# Reading a nanobody's interface with a bacterial dehydratase

Our target was the 3-hydroxymyristoyl/3-hydroxydecanoyl-(acyl carrier protein) dehydratase from Ruminobacter, possibly just one domain of it. The site combined a helix, carrying Val42, Leu45, Tyr46 and Arg50, with a strand running from Val65 to Asp68 and the surrounding loops.

Here is the target: MNLPDFGKSEVSENSLRIQARFPEKLDWFNGHFEYRKIFPGVGQLYVISRLAEKFFGINLNTDGVSFDTVKYNHMIFPETEAVISISVGNGSLSFVIADASDESMIYSQGKISFGK

And here is the starting binder, a nanobody of 120 residues: QWQLVESGGGLVQAGGSLRLSCTASGFAVSDYIMAWYRQTAGNEREWVAFIFPDGLLIYAKSVKGRFTISRDNAKNTVYLQMNSLKPEDTAVYYCATLNGESGDDGASHWGQGTPVTVSS

Predicted starting complex, target first:
């Protein structure tokens, strides 16, 4: 599975803010409608899960992760530049994927739960 | 021709367990995102769990800790082990493969579904 091109990141113990560009070459864009490629929602869950593993140490291969209240507000097209924000709480993470030029434009948002 | 065949559904009391199976033909389950969805009467299908080629497991919050998705590549089969079942889990359960053909998390291929009823 391919990941976006990640750029500048700002990391703390409880948060991540990272720039991401979704290049057309990503496998996620293959097999979509002939005239319009879309980065699918399942791909967004995959990206968020891998960021959570990398930056916050969540074990994905034994316990997995759970997503709660995921909203897909706008489609992500090839070459979209976004900012992905993740905030850590007690046993959960909140995420937002927003447009890099206008962060009030939300592509998706939701929650990851980890642990029981 | 890609096909998915679910089995293992049935009637079970609350607190009980069931294991659903999905045997694939025409492709290897290890090469694609495999998923379980469910559908209650009058509602759209909702995803329940994903297993990715690289082993990542993703669950809906409503089932995390109770349901486990797994696969057996030698049998070309995906499983959903459902424990601590609740009446709210009553649904038709569908196995699906996602190969990126839809932009809305839509599966490209579906099984015919296996009904699960959880009585209180």
């Amino acid at each position: 599975m391919n990941l976006p091109d990640f750029g500048k990141s700002e990391v703390s113990e409880n948060s991540l803010r990272i720039q991401a560009r979704f290049p057309e070459k990503l496998d996620w864009f293959n097999g979509h409608f002939e005239y319009r490629k879309i980065f699918p929602g399942v791909g967004q869950l995959y990206v968020i899960s891998r960021l959570a593993e990398k930056f916050f140490g969540i074990n994905l291969n034994t316990d997995g992760v759970s997503f709660d209240t995921v909203k897909y507000n706008h489609m992500i097209f090839p070459e979209t530049e976004a900012v992905i924000s993740i905030s850590v709480g007690n046993g959960s993470l909140s995420f937002v994927i927003a447009d890099a030029s206008d962060e009030s434009m939300i592509y998706s948002q939701g929650k990851i739960s980890f642990g029981k | 021709q890609w096909q998915l065949v679910e089995s293992g559904g049935g009637l079970v009391q609350a607190g009980g367990s069931l294991r659903l199976s999905c045997t694939a033909s025409g492709f290897a389950v290890s090469d694609y995102i495999m998923a379980w969805y469910r559908q209650t009467a009058g509602n759209e299908r909702e995803w329940v769990a994903f297993i990715f080629p690289d082993g990542l497991l993703i669950y809906a919050k409503s089932v995390k800790g109770r349901f486990t998705i797994s696969r057996d590549n030698a049998k070309n089969t995906v499983y959903l082990q459902m424990n601590s079942l609740k009446p709210e889990d009553t649904a038709v359960y569908y196995c699906a493969t996602l190969n990126g053909e839809s932009g809305d998390d839509g599966a490209s291929h579906w099984g015919q579904g296996t009904p699960v009823t959880v009585s209180s």

Numbering runs sequentially along each chain, without an antibody scheme. Every structure and binding change here was predicted by computation, and none was observed in an experiment.

At the start, the binder's CDR2 did two jobs. Its Phe50, Phe52, Asp54, Leu56 and Ile58 met the target helix, while the backbone of its Leu57 and Tyr59 paired with the target strand. Framework residues extended that surface, and CDR1 and CDR3 both reached target Val42.

## 1. Phe50Trp

Provided Phe50Trp was present, the binder's hold was predicted to loosen sharply. This CDR2 phenylalanine had rested against target Val42, and the tryptophan candidate could not be placed reliably. The double ring was probably too large for the space.

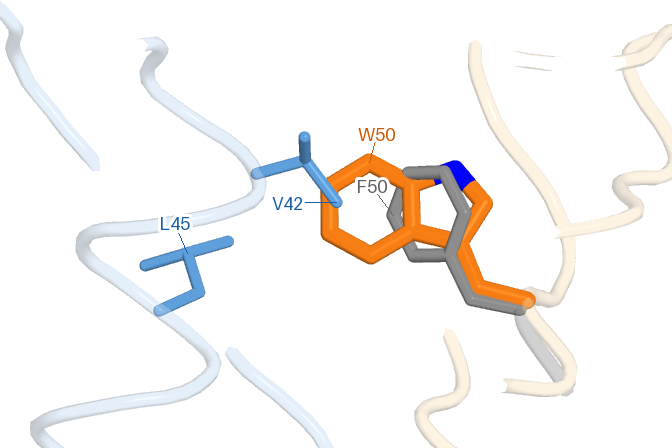
Phe50Trp near target Val42 and Leu45, with the old side chain gray, the new one orange and target residues blue. Here and below, any dashes link polar atoms that lie close in one sampled model; the discussion ignores those that don't recur across predictions.

## 2. Phe50Arg/Leu56Tyr

Looking at Phe50Arg/Leu56Tyr, we got a strongly unfavorable computed verdict against the start. Binder Phe50 had touched target Val42, and binder Leu56 had lain against target Tyr46, Ser49 and Leu60. No dependable arrangement emerged for the pair. A buried charge or an oversized ring could be responsible, but we cannot separate them.

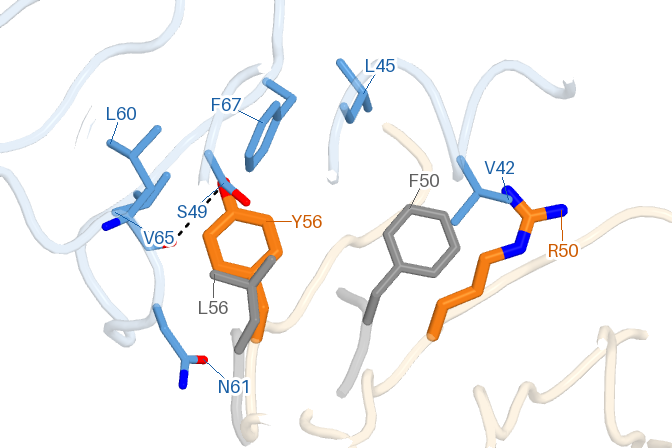
Phe50Arg/Leu56Tyr with target Val42, Leu45, Ser49 and Leu60.

## 3. Asp54Met

Following Asp54Met, the complex showed severely impaired predicted binding. This CDR2 aspartate had leaned on target Tyr46, hydrogen-bonded to it and formed a salt bridge with target Arg50. The new geometry was uncertain, but neutral methionine cannot replace a carboxylate's polar interactions, which likely explains the loss.

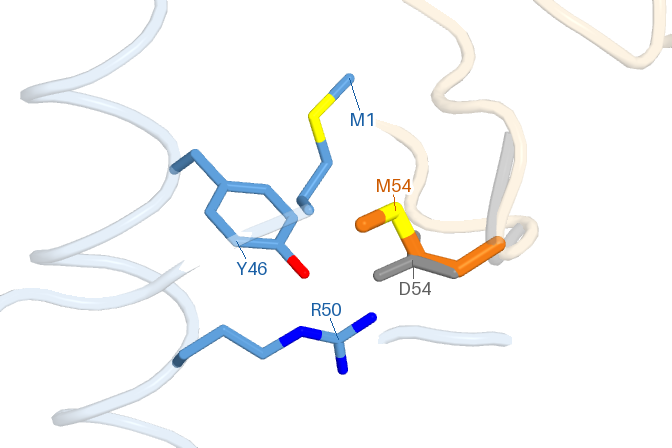
Asp54Met laid onto the earlier design's pose, beside target Met1, Tyr46 and Arg50.

## 4. Ile58Phe

With Ile58Phe present, the binder's hold was expected to loosen. The isoleucine, in CDR2, had bridged Leu45 on the target helix and Phe67 on its strand. The candidate gave no trustworthy contacts to compare. Since both side chains are hydrophobic, the problem was more plausibly size or shape.

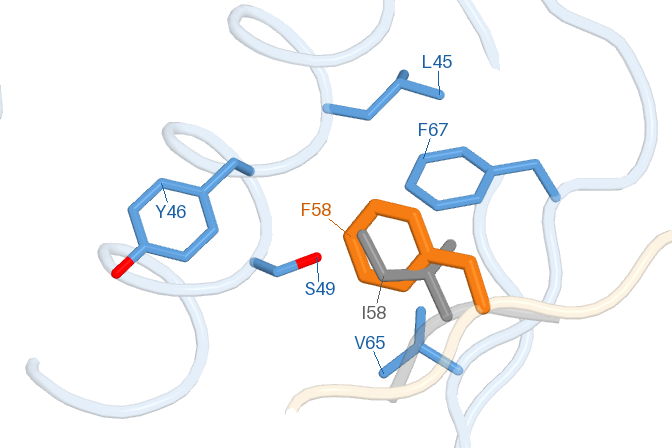
Ile58Phe among target Leu45, Tyr46, Val65 and Phe67.

## 5. Glu101Asp

For Glu101Asp, the computed binding verdict was neutral. The CDR3 glutamate had only grazed target Gly31 and His32, and the shorter aspartate settled against that glycine with the same charge. The closer contact brought no clear benefit, so the start remained the best design so far.

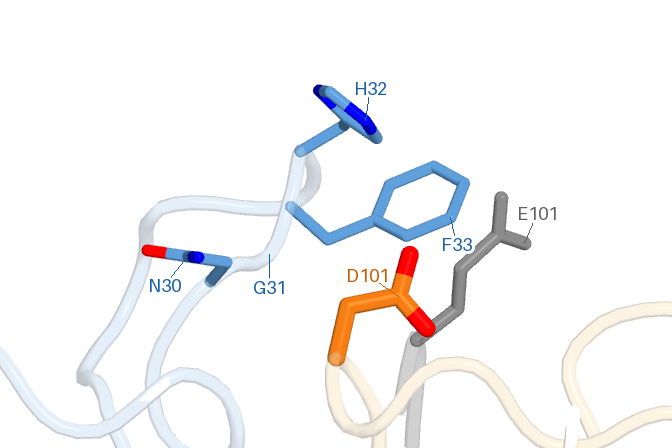
Glu101Asp beside target Asn30, Gly31, His32 and Phe33.

## 6. Asp105Gly

Following Asp105Gly, the complex showed improved predicted binding. This CDR3 aspartate had contacted target Gly41 and Val42 and hydrogen-bonded to their backbone, whereas glycine merely brushed target Ile38, Pro40 and Val42.

Notice that the contacts alone do not explain the gain. Perhaps stripping water from the carboxylate cost more than its hydrogen bonds repaid, or perhaps glycine let the loop relax. This became the best design so far, and the substitution was carried forward.

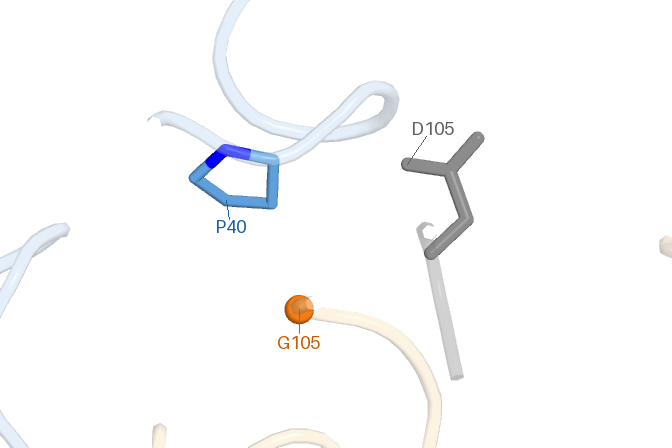
Asp105Gly near target Pro40, with the old binder laid onto the new pose.

## 7. Gly100Ala

Once Gly100Ala was added, the modelled hold on the target loosened. In the best design so far, this CDR3 glycine skimmed target Asn30, Gly31 and Phe33, while alanine pressed against target Trp28. The added methyl may have shifted the loop or restricted a useful backbone conformation, and glycine stayed.

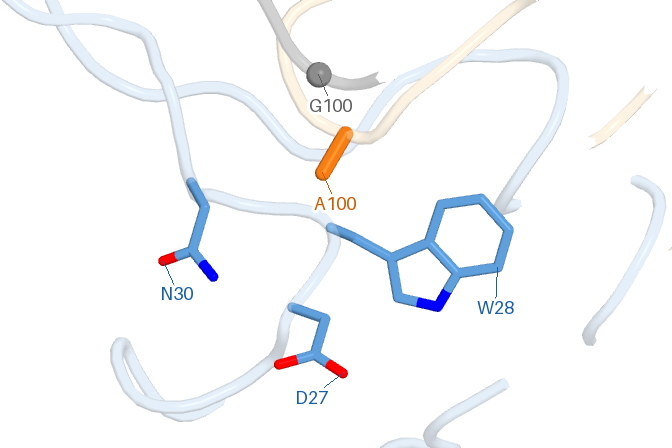
Gly100Ala near target Asp27, Trp28 and Asn30.

## 8. Tyr59Trp/Asp104Ser

Looking at Tyr59Trp/Asp104Ser, we got an unfavorable binding prediction. In CDR2, tryptophan kept the backbone hydrogen bonds to target Val65 and Phe67, added one to the backbone of target Asp63 and touched target Ser66. In CDR3, the faint contact with target Ile38 disappeared, and elsewhere binder Ile33 lost target Val42. Neither substitution can be blamed alone, and neither was kept.

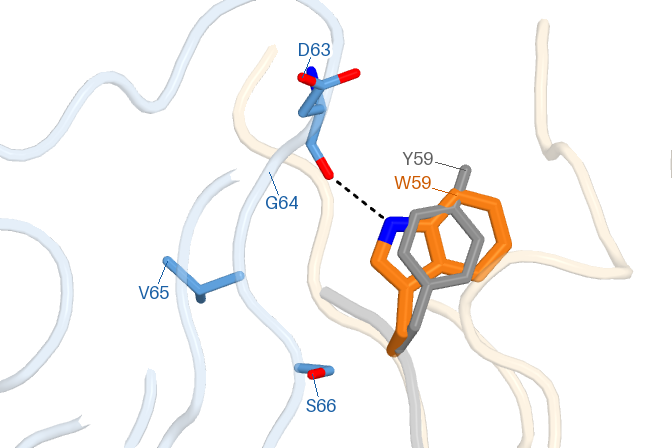
Tyr59Trp beside target Asp63, Gly64, Val65 and Ser66.

## 9. Leu56Arg

Following Leu56Arg, predicted binding was greatly impaired. The CDR2 leucine had nestled among target Tyr46, Ser49 and Leu60, and with arginine the binder's position became uncertain. A long, charged side chain probably suited this largely nonpolar patch poorly, especially near the target's own Arg50.

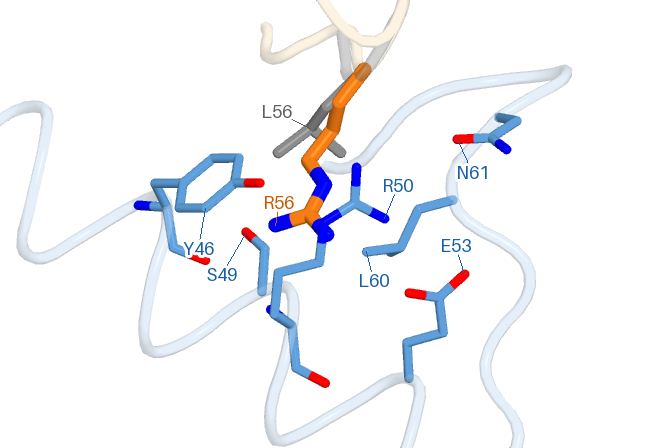
Leu56Arg laid onto the earlier design's pose, near target Tyr46, Ser49, Arg50 and Leu60.

## 10. Leu56Phe/Gly103Pro

Provided Leu56Phe/Gly103Pro was present, the hold was predicted to loosen greatly. Phenylalanine kept leucine's partners and added target Val65, while the CDR3 proline rested on target Phe33, which glycine had only grazed. Binder Phe52 gained target Trp28, and binder Lys64 gained contact with target Asp63 and a hydrogen bond to the backbone of target Gly64. Binder Ile33, however, lost target Val42.

So a busier interface fared worse. The scattered changes suggest that the binder shifted, and the pair was dropped.

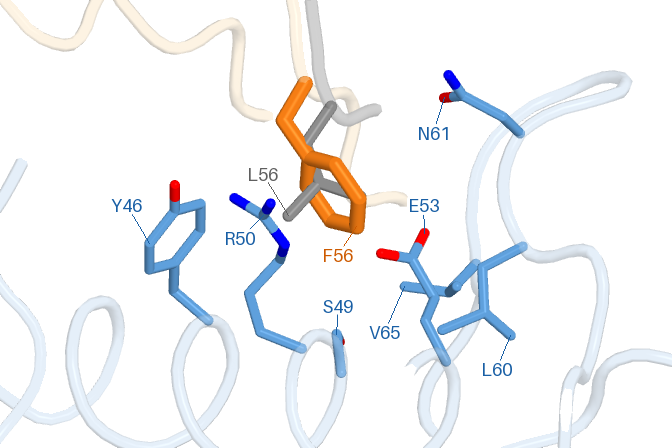
Leu56Phe among target Tyr46, Ser49, Leu60 and Val65.

## 11. Asp54Tyr/Ile58Leu

For Asp54Tyr/Ile58Leu, the computed verdict was strongly unfavorable. Tyrosine removed the carboxylate that engaged target Tyr46 and Arg50, and leucine changed the branching against target Leu45 and Phe67. There was no reliable structure to inspect. Asp54Met makes the lost acid a reasonable suspect, though leucine's share remains unknown.

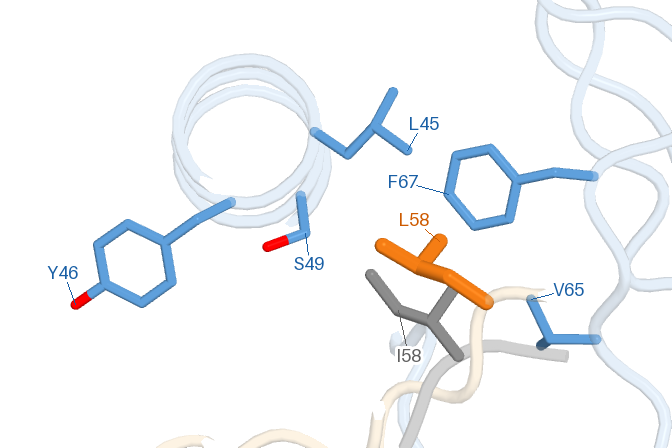
Ile58Leu among target Leu45, Tyr46, Val65 and Phe67.

## 12. Leu98Phe

Following Leu98Phe, the complex showed essentially unchanged predicted binding. Both side chains reached from CDR3 to target Val42, and binder Phe50 picked up a contact with target Leu45. There was apparently room for a ring here but little reward, so it was not carried forward.

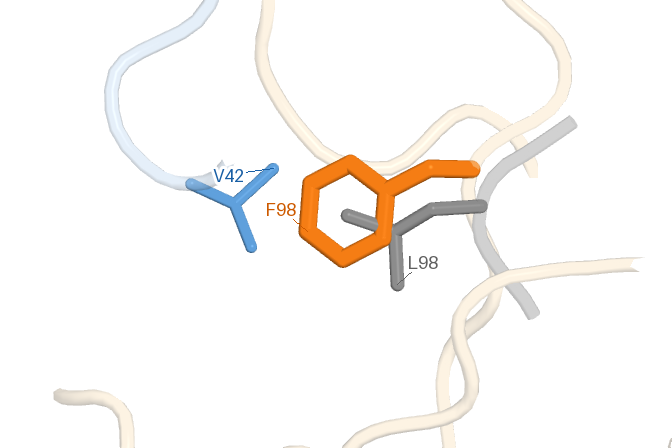
Leu98Phe beside target Val42.

## 13. Tyr59Val

With Tyr59Val present, the binder's hold was expected to weaken. Valine preserved the backbone pairing with target Val65 and Phe67 and added contact with target Ser66, so the contacts leave the loss unexplained. Tyrosine may help support the nanobody's own structure, and it was retained.

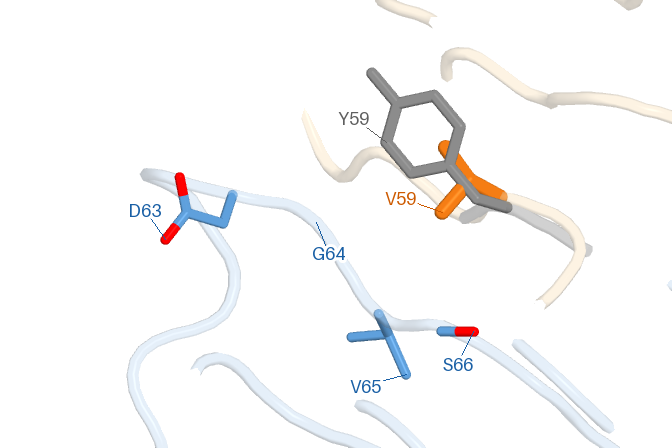
Tyr59Val beside target Asp63, Gly64, Val65 and Ser66.

## 14. Leu98Ile/Gly103Pro

Looking at Leu98Ile/Gly103Pro, we got a favorable binding prediction. Isoleucine maintained the contact with target Val42, and proline traded glycine's glancing contacts with target Phe33 and Ile38 for a seat against target Tyr35.

Proline can stiffen a loop and sits well on aromatic rings, but neither substitution was tested alone. Its success in this pairing does cast suspicion on Leu56Phe in candidate 10. Both CDR3 substitutions joined Asp105Gly in the best design so far.

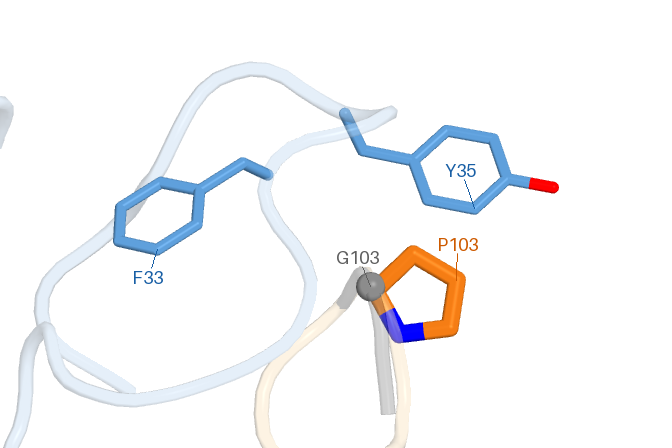
Gly103Pro near target Phe33 and Tyr35.

## 15. Asp54Arg

Following Asp54Arg, modelled binding was severely impaired. The acid that had paired with target Arg50 and hydrogen-bonded to target Tyr46 gave way to a positive side chain. No convincing placement resulted, but a lost salt bridge, compounded by repulsion, would fit the other failures at this position.

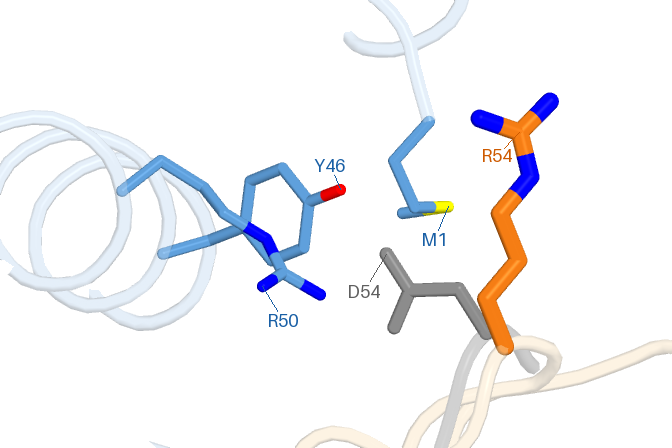
Asp54Arg laid onto the earlier design's pose, beside target Met1, Tyr46 and Arg50.

## 16. Gly105Arg

Provided Gly105Arg was present, the hold was predicted to loosen sharply. The CDR3 glycine had lightly touched target Pro40 and Val42, and the arginine candidate's arrangement was unresolved. With aspartate and arginine both faring worse than glycine, this spot seemed to prefer smallness or flexibility to either charge.

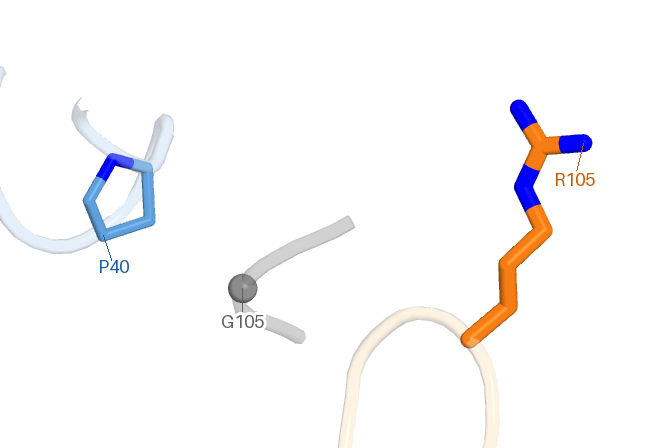
Gly105Arg laid onto the earlier design's pose, near target Pro40.

## 17. Phe50Tyr

For Phe50Tyr, the computed binding verdict was favorable. The CDR2 ring still lay against target Val42, while binder Leu56 lost its contact with target Ser49. No new hydrogen bond to the target appeared to account for the gain. Tyrosine may preserve the single ring's fit while offering a more polar edge to water. It was added to the best design so far.

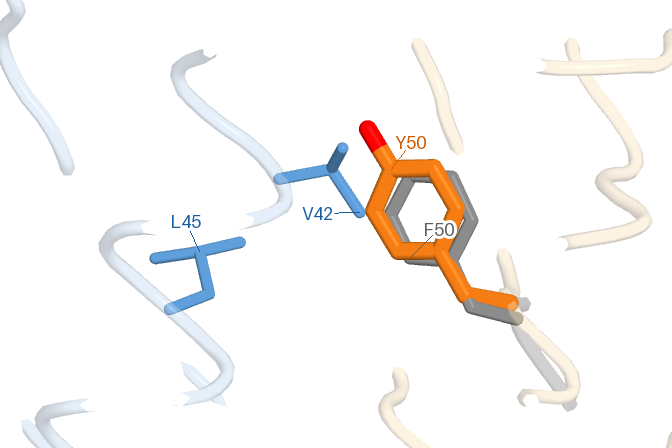
Phe50Tyr beside target Val42 and Leu45.

## 18. Ile33Met

Following Ile33Met, the complex showed much weaker predicted binding. This CDR1 isoleucine had contacted target Met1, Trp28 and Val42, and methionine kept the tryptophan and valine but lost target Met1. That seems a small change for so large a penalty, so isoleucine's compact, branched shape may also have mattered. The substitution was not kept.

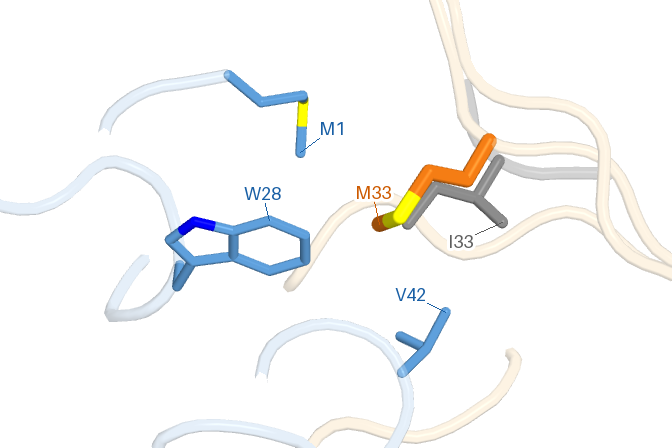
Ile33Met among target Met1, Trp28 and Val42.

## What this target asks of a binder

The best design overall carried Phe50Tyr/Leu98Ile/Gly103Pro/Asp105Gly. Its predicted binding was far better than the start's, and its interface was modelled with confidence.

Here is its sequence: QWQLVESGGGLVQAGGSLRLSCTASGFAVSDYIMAWYRQTAGNEREWVAYIFPDGLLIYAKSVKGRFTISRDNAKNTVYLQMNSLKPEDTAVYYCATINGESPDGGASHWGQGTPVTVSS

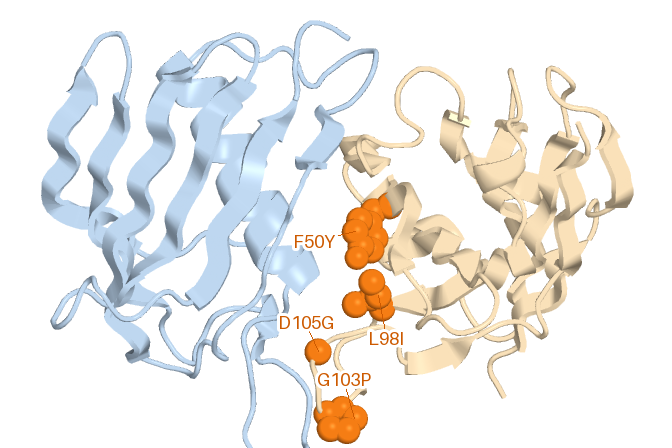
The whole final complex, with the target pale blue, the binder pale orange and side chains that differ from the start as orange spheres.

So what should you take away? The predictions favored a closely fitted, mostly hydrophobic surface over the target helix. Around target Val42, that meant isoleucine at binder position 33, a single aromatic ring at 50, preferably tyrosine, and a hydrophobic residue at the more tolerant position 98. Further along, they favored the binder's aliphatic Leu56 and Ile58, with its Asp54 facing target Tyr46 and Arg50.

Along the target strand, binder Leu57, Tyr59 and Lys61 supplied backbone pairing, with tyrosine preferred at 59, and Lys61 also formed a salt bridge to target Asp68. That lysine, like binder Trp47 and Phe52, made contacts but was never varied. In CDR3, the predictions favored glycine at 100 and 105, and Ile98 together with Pro103.

They argued against removing the acid at binder position 54, replacing the branched side chain at 33 with methionine, putting tryptophan at 50 or rings at 56 and 58, and placing charge at 56 or 105. Above all, they favored side chains of fitting size and chemistry over those that simply touched more of the target.